Shaping a minibinder against a Bacillota monooxygenase

How does a small protein hold on to a surface that is greasy in one place and charged right beside it? That was the problem at this site on a monooxygenase from Bacillota, where phenylalanines and prolines lay among acidic side chains and exposed backbone. Covering a ring is usually favorable, but a polar group that gives up its water needs a new partner.

The target had this sequence: MKHYQTIIIGAGAAGIGFGSAMQRLGLTNFLIIEKGHIGESFLRWPRTTQFITPSFTTNGFGFPDLNAVIPDTSPAFSFEKEHLSGVEYARYLQLVAAHYNLPIQNETSVLSIDKRDSLFVIKTSKGDFSADYLIMATGEFQNPNTIDIKGADLGMHYGQVDNFHIKSDNPFIIIGGNESACDALTHLVYLGNQVELYTDTFGRKESNPDPSISLSPLTKERLKHIQDHKKEYYSISEGKKAIEIKQIGKQYQVTFDDGSTAESFHKPILSTGFLNTCHLIDGIALFEYDKNQLPIVTEDDESTIVNNCFLIGPSLRQRDTIFCYIYKFRQRFVPVINHIAQREGIILDEDTLEFFKENQMYLDNLACCDVNCDC

The starting design, a 70-residue minibinder, had this one: MTKEEREKKRRIRQKVYKFVTSNHGYVTQEQYEKFLKKLAEKHNVKITDDYSNAKFKGGRIWAKFYIELK

Here is the predicted structure of the unmutated complex.
Amino acid sequence: MKHYQTIIIGAGAAGIGFGSAMQRLGLTNFLIIEKGHIGESFLRWPRTTQFITPSFTTNGFGFPDLNAVIPDTSPAFSFEKEHLSGVEYARYLQLVAAHYNLPIQNETSVLSIDKRDSLFVIKTSKGDFSADYLIMATGEFQNPNTIDIKGADLGMHYGQVDNFHIKSDNPFIIIGGNESACDALTHLVYLGNQVELYTDTFGRKESNPDPSISLSPLTKERLKHIQDHKKEYYSISEGKKAIEIKQIGKQYQVTFDDGSTAESFHKPILSTGFLNTCHLIDGIALFEYDKNQLPIVTEDDESTIVNNCFLIGPSLRQRDTIFCYIYKFRQRFVPVINHIAQREGIILDEDTLEFFKENQMYLDNLACCDVNCDC
Amino acid sequence: MTKEEREKKRRIRQKVYKFVTSNHGYVTQEQYEKFLKKLAEKHNVKITDDYSNAKFKGGRIWAKFYIELK
């Protein structure tokens, strides 16, 4: 059984960024294990889906590209696009991995994770590994949220749609009111489809412009465009919580909590988000979970119940801070690595630590602010 | 530059980063200049923006800035 100091589970934005930071800081005894290929979740995005966060080589403000996972790299260099597709972003991650010569074992499913005598034992489809530290970077994309709709398998989750550049004489139904729902709505309506959108609450009516709380400016512009030019093509119905989907002949019927119904020949599009994936791996429980099914971590992003197990990526929550965007969660890679180094008695190069600090990829003091604090 | 001076610049830069990211990276030139001016006054520093390599789209701007301590 081959042993590594650190094993990272997942080769998405978080896993590649963390591994690149490890290499740059001189902690090279690690392995990244990926079920598919580098950036697999992004390769599986609907072809029409784009990053809502804009990408520029330096963001123009002298900061790293907001979608970069490591300083001195930029998705914009490779593609000269402000809003990359999933495929384009996966290619960016592959280039970063090659540049840093990251040790990645692709096409390797993690079957179980156990801990014995202070060692993690990771059983995989291609052999077993042991590690002193475990870094969970599995993202959320492979766990679609169906929000307990009875008959949800009769719908089509947003993340499972190939693309939204579809034209039909039959109306579409969308369930949901946030970014993915608006993406589906605006693409379908732009092509001249009739679309009915149903949701409990539309657009997270928050005054705070932060994209983790409210709709992005890109999405608001796209909505304004269809409102100005395509108003007769769609409807948005709030206060409509979907509770059941049935198939009646060739039609799909959605029933709402008020007893009303809507029907379509198309499977309703379920734009209902994604859930954390850490609990999907057999073995020991790696985390406790809050009421929103998010892993509970210490101030150091460590599991509260399993020592030397850390969480990185979009599911990370610290106090009231939401880390669901790359430019937010990339700030926690190096603090976690530094914590591991301290625990191992390893002295990190001070100039390299300063490099990350100078590039807004080192956020270690959350005590004075939350996401809503005006610091 | 001393360690204390470097950390002061870093703290100011982190405030600009939070401002920009809290607006999805989309700020107007007016918002940007007003914020930098307010920040310079608050911290008693000189902040100059550099439009030589700026990008401009739809009334929004992306320009570098530099901090000089006093």

Every structure and binding outcome here was a computational estimate, and none was measured. Each variant was built on the best design so far and compared with it.

1. W62Q changed a tryptophan on the binder's third strand that lay against target residues F56, N59, G60 and F61. The variant ranked higher and became the best design so far. Glutamine still reached the target's F56, G60 and F61, which suggested that a slimmer, polar side chain could cover this loop without the bulk of an indole.

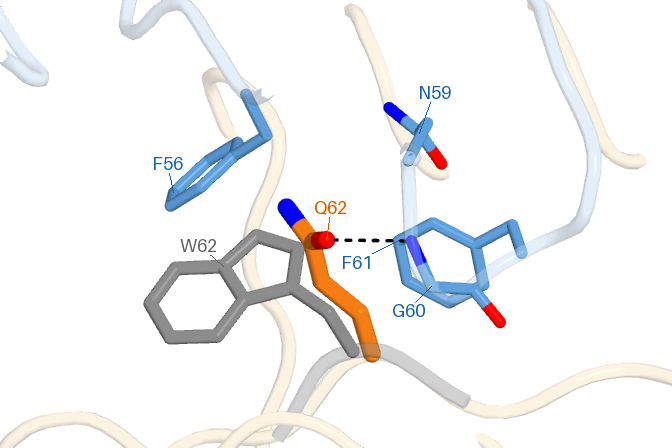
W62Q is shown with the old side chain in gray, the new one in orange, and target residues F56, N59, G60 and F61 in blue. Each close-up shows one of several predicted models, with close polar atoms joined by dashes; the text goes by what most predictions agree on, which may be fewer bonds.

2. K18R and K57A came together. In the binder's first helix, K18 had touched target V371 and hydrogen-bonded to the backbone of D370, while on its second strand K57 had formed a salt bridge with target E82. Predicted binding was essentially unchanged, and neither mutation was kept. Arginine bonded to the target backbone at C368, C369 and D370, and alanine made no lasting contact. Perhaps a gain offset a loss, or perhaps neither mattered much.

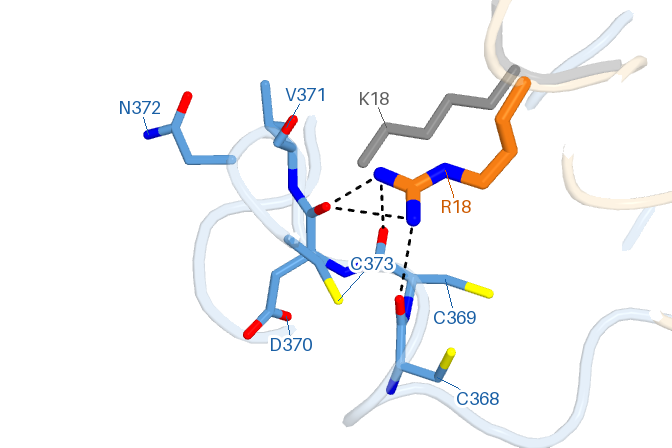
K18R is shown beside the target stretch from C368 to C373.

3. K18D, on its own, reversed the charge of the binder lysine that reached target D370 and V371. The mutation was expected to hurt binding and was set aside. Aspartate found no steady partner, and the bridge from binder K57 to target E82 also disappeared. A short carboxylate cannot donate lysine's hydrogen bond, which may have been a cost in this setting.

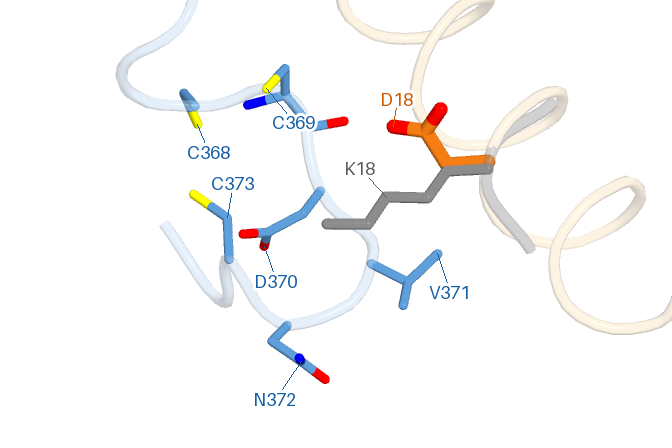
K18D is shown with target residues C368 through C373, including D370 and V371.

4. F65I replaced a ring on the binder's fourth strand that rested on target F63. The result was a poorer predicted binder, so phenylalanine stayed. Isoleucine made no consistent contact with the target, probably because its shorter, branched side chain could not span the gap.

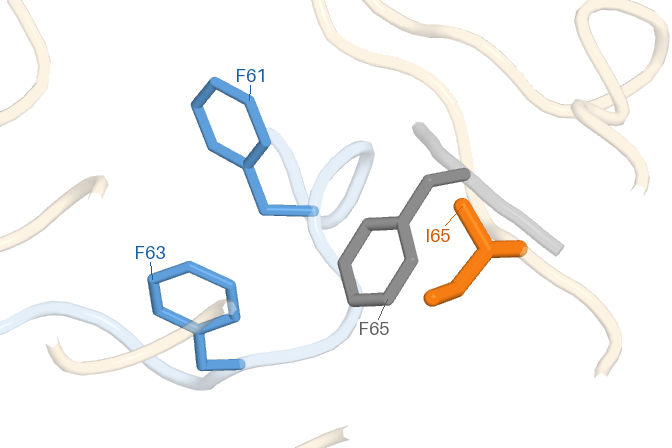
F65I is shown near target residues F61 and F63.

5. T21I altered a threonine in the binder's first helix, tucked against target L66 and Y327. This variant ranked far lower and was dropped. Isoleucine still met Y327 but no longer L66, and the hydrogen bond between binder Q14 and target Q331 was lost. Despite the hydrophobic neighbors, swapping a hydroxyl for a larger, greasy group may have disturbed the seating of the helix.

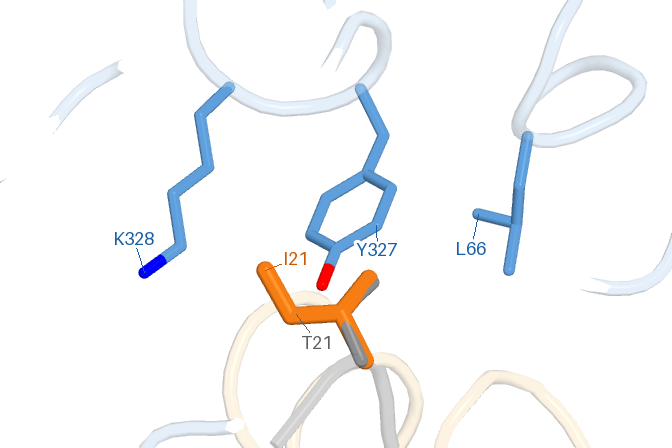
T21I is shown among target residues L66, Y327 and K328.

6. Y26M and A63R both fell in binder loops, where Y26 had leaned on target F56 and A63 had only grazed target G60 and F61. Together they were predicted to diminish binding sharply, and both were discarded. Methionine met target P217, and arginine lay against target G60 and bonded to its backbone. The binder also shifted, and its K57 lost target E82. Removing the ring or crowding the loop could have been responsible, but the pair did not separate these possibilities.

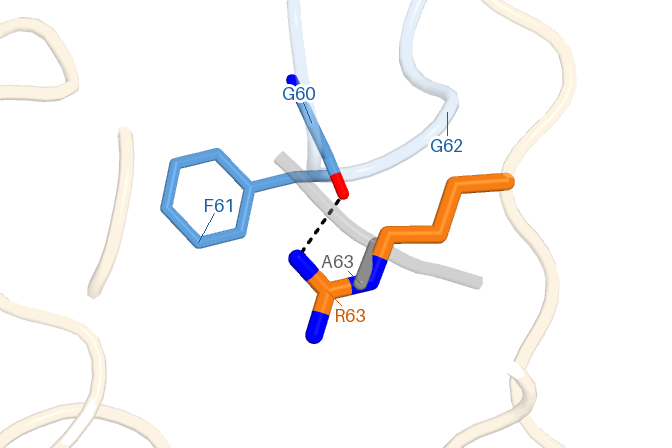
A63R is shown beside target G60, F61 and G62, with the old binder laid onto the new pose.

7. Y17V replaced a tyrosine in the binder's first helix. It had contacted target F63, Q331 and Q360, and hydrogen-bonded to target R330 and the backbone of Y327. The variant was a far poorer predicted binder and went no further. It could not be placed reliably on the target, so valine's contacts were unknown. The likely loss was tyrosine's combination of reach, aromatic surface and hydrogen bonding.

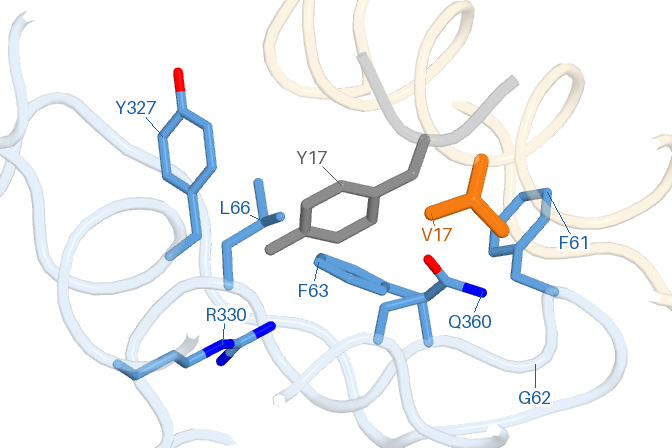
Y17V is shown with target residues including F63, Y327, R330 and Q360.

8. K18D was paired with N23L in the binder's first helix. K18 had contacted target D370 and V371, whereas N23 had merely brushed target P209 and P217. The pair was predicted to boost binding, and both mutations were carried forward. Aspartate only skimmed target C368, C369 and V371, as leucine did target P217. Nearby, however, binder H24 gained a hydrogen bond to target Y327, and binder Y26 bonded to target H83 and settled against P217. Since K18D alone had ranked lower, N23L appeared to make the difference, possibly by repositioning the adjoining loop.

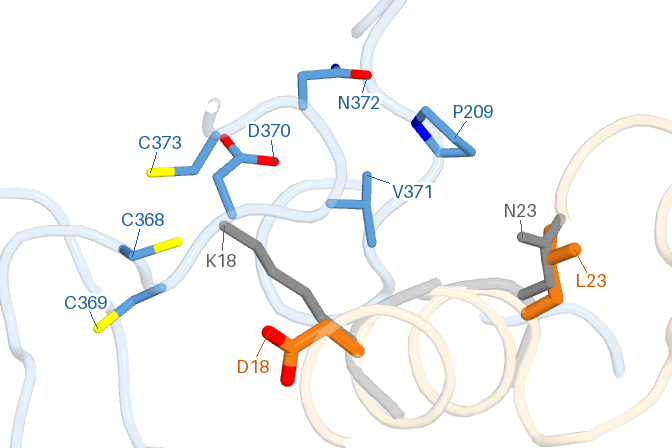
K18D and N23L are shown with target P209 and the stretch from C368 to C373.

9. V20F enlarged a valine in the binder's first helix that sat against target F61 and F63. It ranked lower, and valine was retained. The new ring kept those neighbors and added target F56, N59 and L66, but binder Q62 lost its contact with target F61 and its bond to the G60 backbone. Binder T21 also lost a backbone hydrogen bond to target Y327. The extra bulk seemed to come at its neighbors' expense.

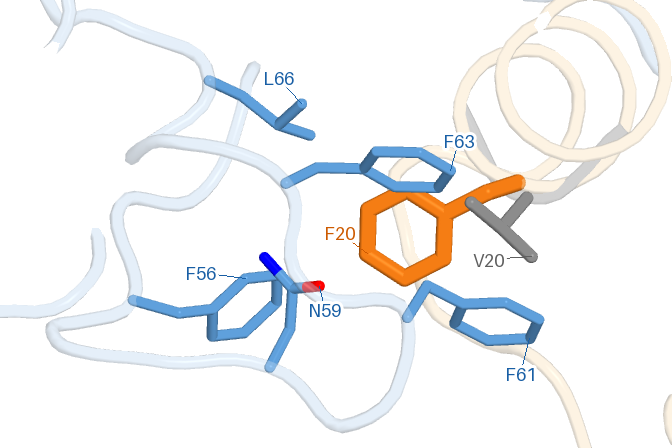
V20F is shown among target residues F56, N59, F61, F63 and L66.

10. S22Y and K55N changed the binder's first helix and second strand. S22 had lain at the fringe of target P209, D210 and P211, while K55 had rested on target T58, bonding to its side chain and backbone. The combination was expected to hurt binding and was not kept. Tyrosine spread over target N208, P209, D210 and V371, and asparagine kept only the side-chain bond to T58. Binder Y26 and Q62 lost their hydrogen bonds to target E82 and G60, respectively. These losses may have outweighed the new contacts, though neither mutation could be singled out.

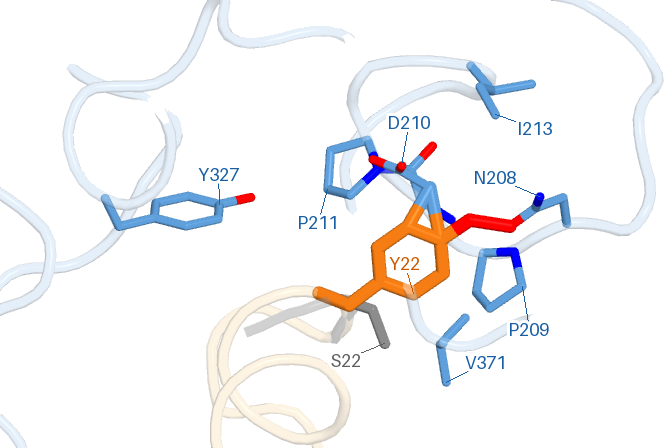
S22Y is shown with target residues including N208, P209, D210, P211 and V371.

11. F65W put a larger ring where the binder's phenylalanine met target F63. Predicted binding diminished, so F65 remained. Tryptophan reached target F61 as well as F63, but the binder moved, its H24 leaving target P54 and P217 and its Y26 losing the bond to target E82. Taken with F65I, this suggested a space sized for phenylalanine.

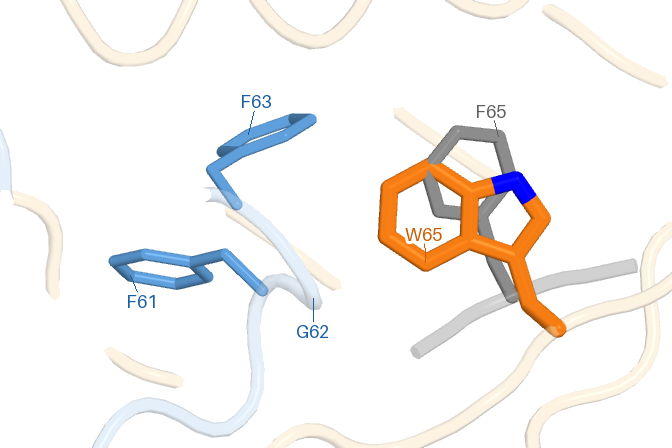
F65W is shown beside target F61, G62 and F63, with the old binder laid onto the new pose.

12. S22K accompanied Q62Y. Binder S22 had lightly touched target P209, D210 and P211, and binder Q62 had covered target F56, G60 and F61 while bonding to the G60 backbone. The variant ranked about level with the best design so far, which stayed in place. Lysine lay against target D210, and tyrosine kept glutamine's neighbors without its hydrogen bond. Binder Y26 lost its bonds to target E82 and H83, so gains and losses may have canceled.

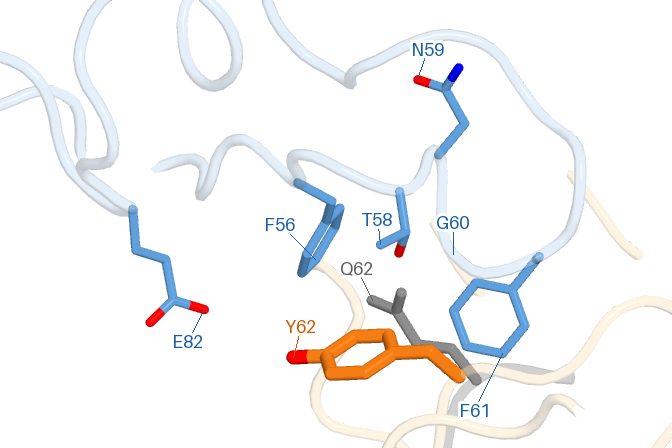
Q62Y is shown with target residues F56, T58, N59, G60, F61 and E82.

13. D49I was combined with Q62E. On the binder's first strand, D49 had no regular target partner, while its Q62 lay on target F56, G60 and F61 and bonded to the G60 backbone. This was a far better predicted binder, and both mutations were kept. Isoleucine likewise made no steady contact, and glutamate lay against target T57, G60 and F61. Binder H24 gained contact with target L66 and a backbone hydrogen bond to T57, giving up target I52, Y325 and its bond to Y327. These contacts did not explain the size of the gain or show which mutation supplied it.

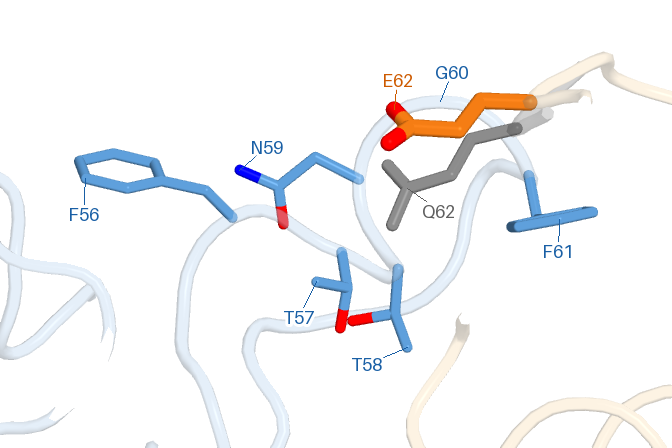
Q62E is shown beside the target loop from F56 to F61.

The best design overall carried K18D, N23L, D49I and W62E. It ranked far higher than the start, with a confidently predicted interface.

Its sequence was: MTKEEREKKRRIRQKVYDFVTSLHGYVTQEQYEKFLKKLAEKHNVKITIDYSNAKFKGGRIEAKFYIELK

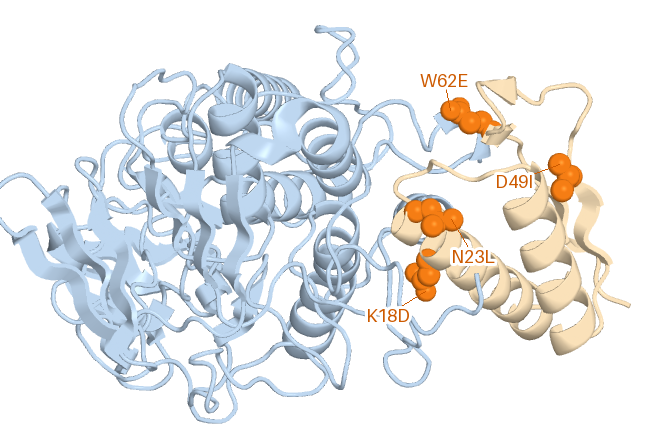
The whole final complex is shown with the target in pale blue, the binder in pale orange, and the side chains that differ from the start as orange spheres.

So what did this target want? The predictions favored a closely fitted hydrophobic cover for target F61 and F63, supplied by binder V16, V20, V27, Y32 and F65. They favored tyrosine at binder position 17, joining that cover to hydrogen bonds with target Y327 and R330, along with a compact valine at 20, threonine at 21 and phenylalanine at 65. Around this center, binder H24 and Y26 lay on target prolines, the backbone of binder A63 and K64 paired with target G60, and binder R10 and Q14 met target E354 and Q331.

On the binder, the predictions also preferred leucine at 23, at least alongside D18, and glutamine over tryptophan at 62, where glutamate ranked highest when paired with I49. They argued against shrinking Y17, enlarging V20 or T21, resizing F65, introducing K18D alone, and the pairs Y26M with A63R and S22Y with K55N. Above all, they favored side chains that fitted the available space over those that simply touched more of the target.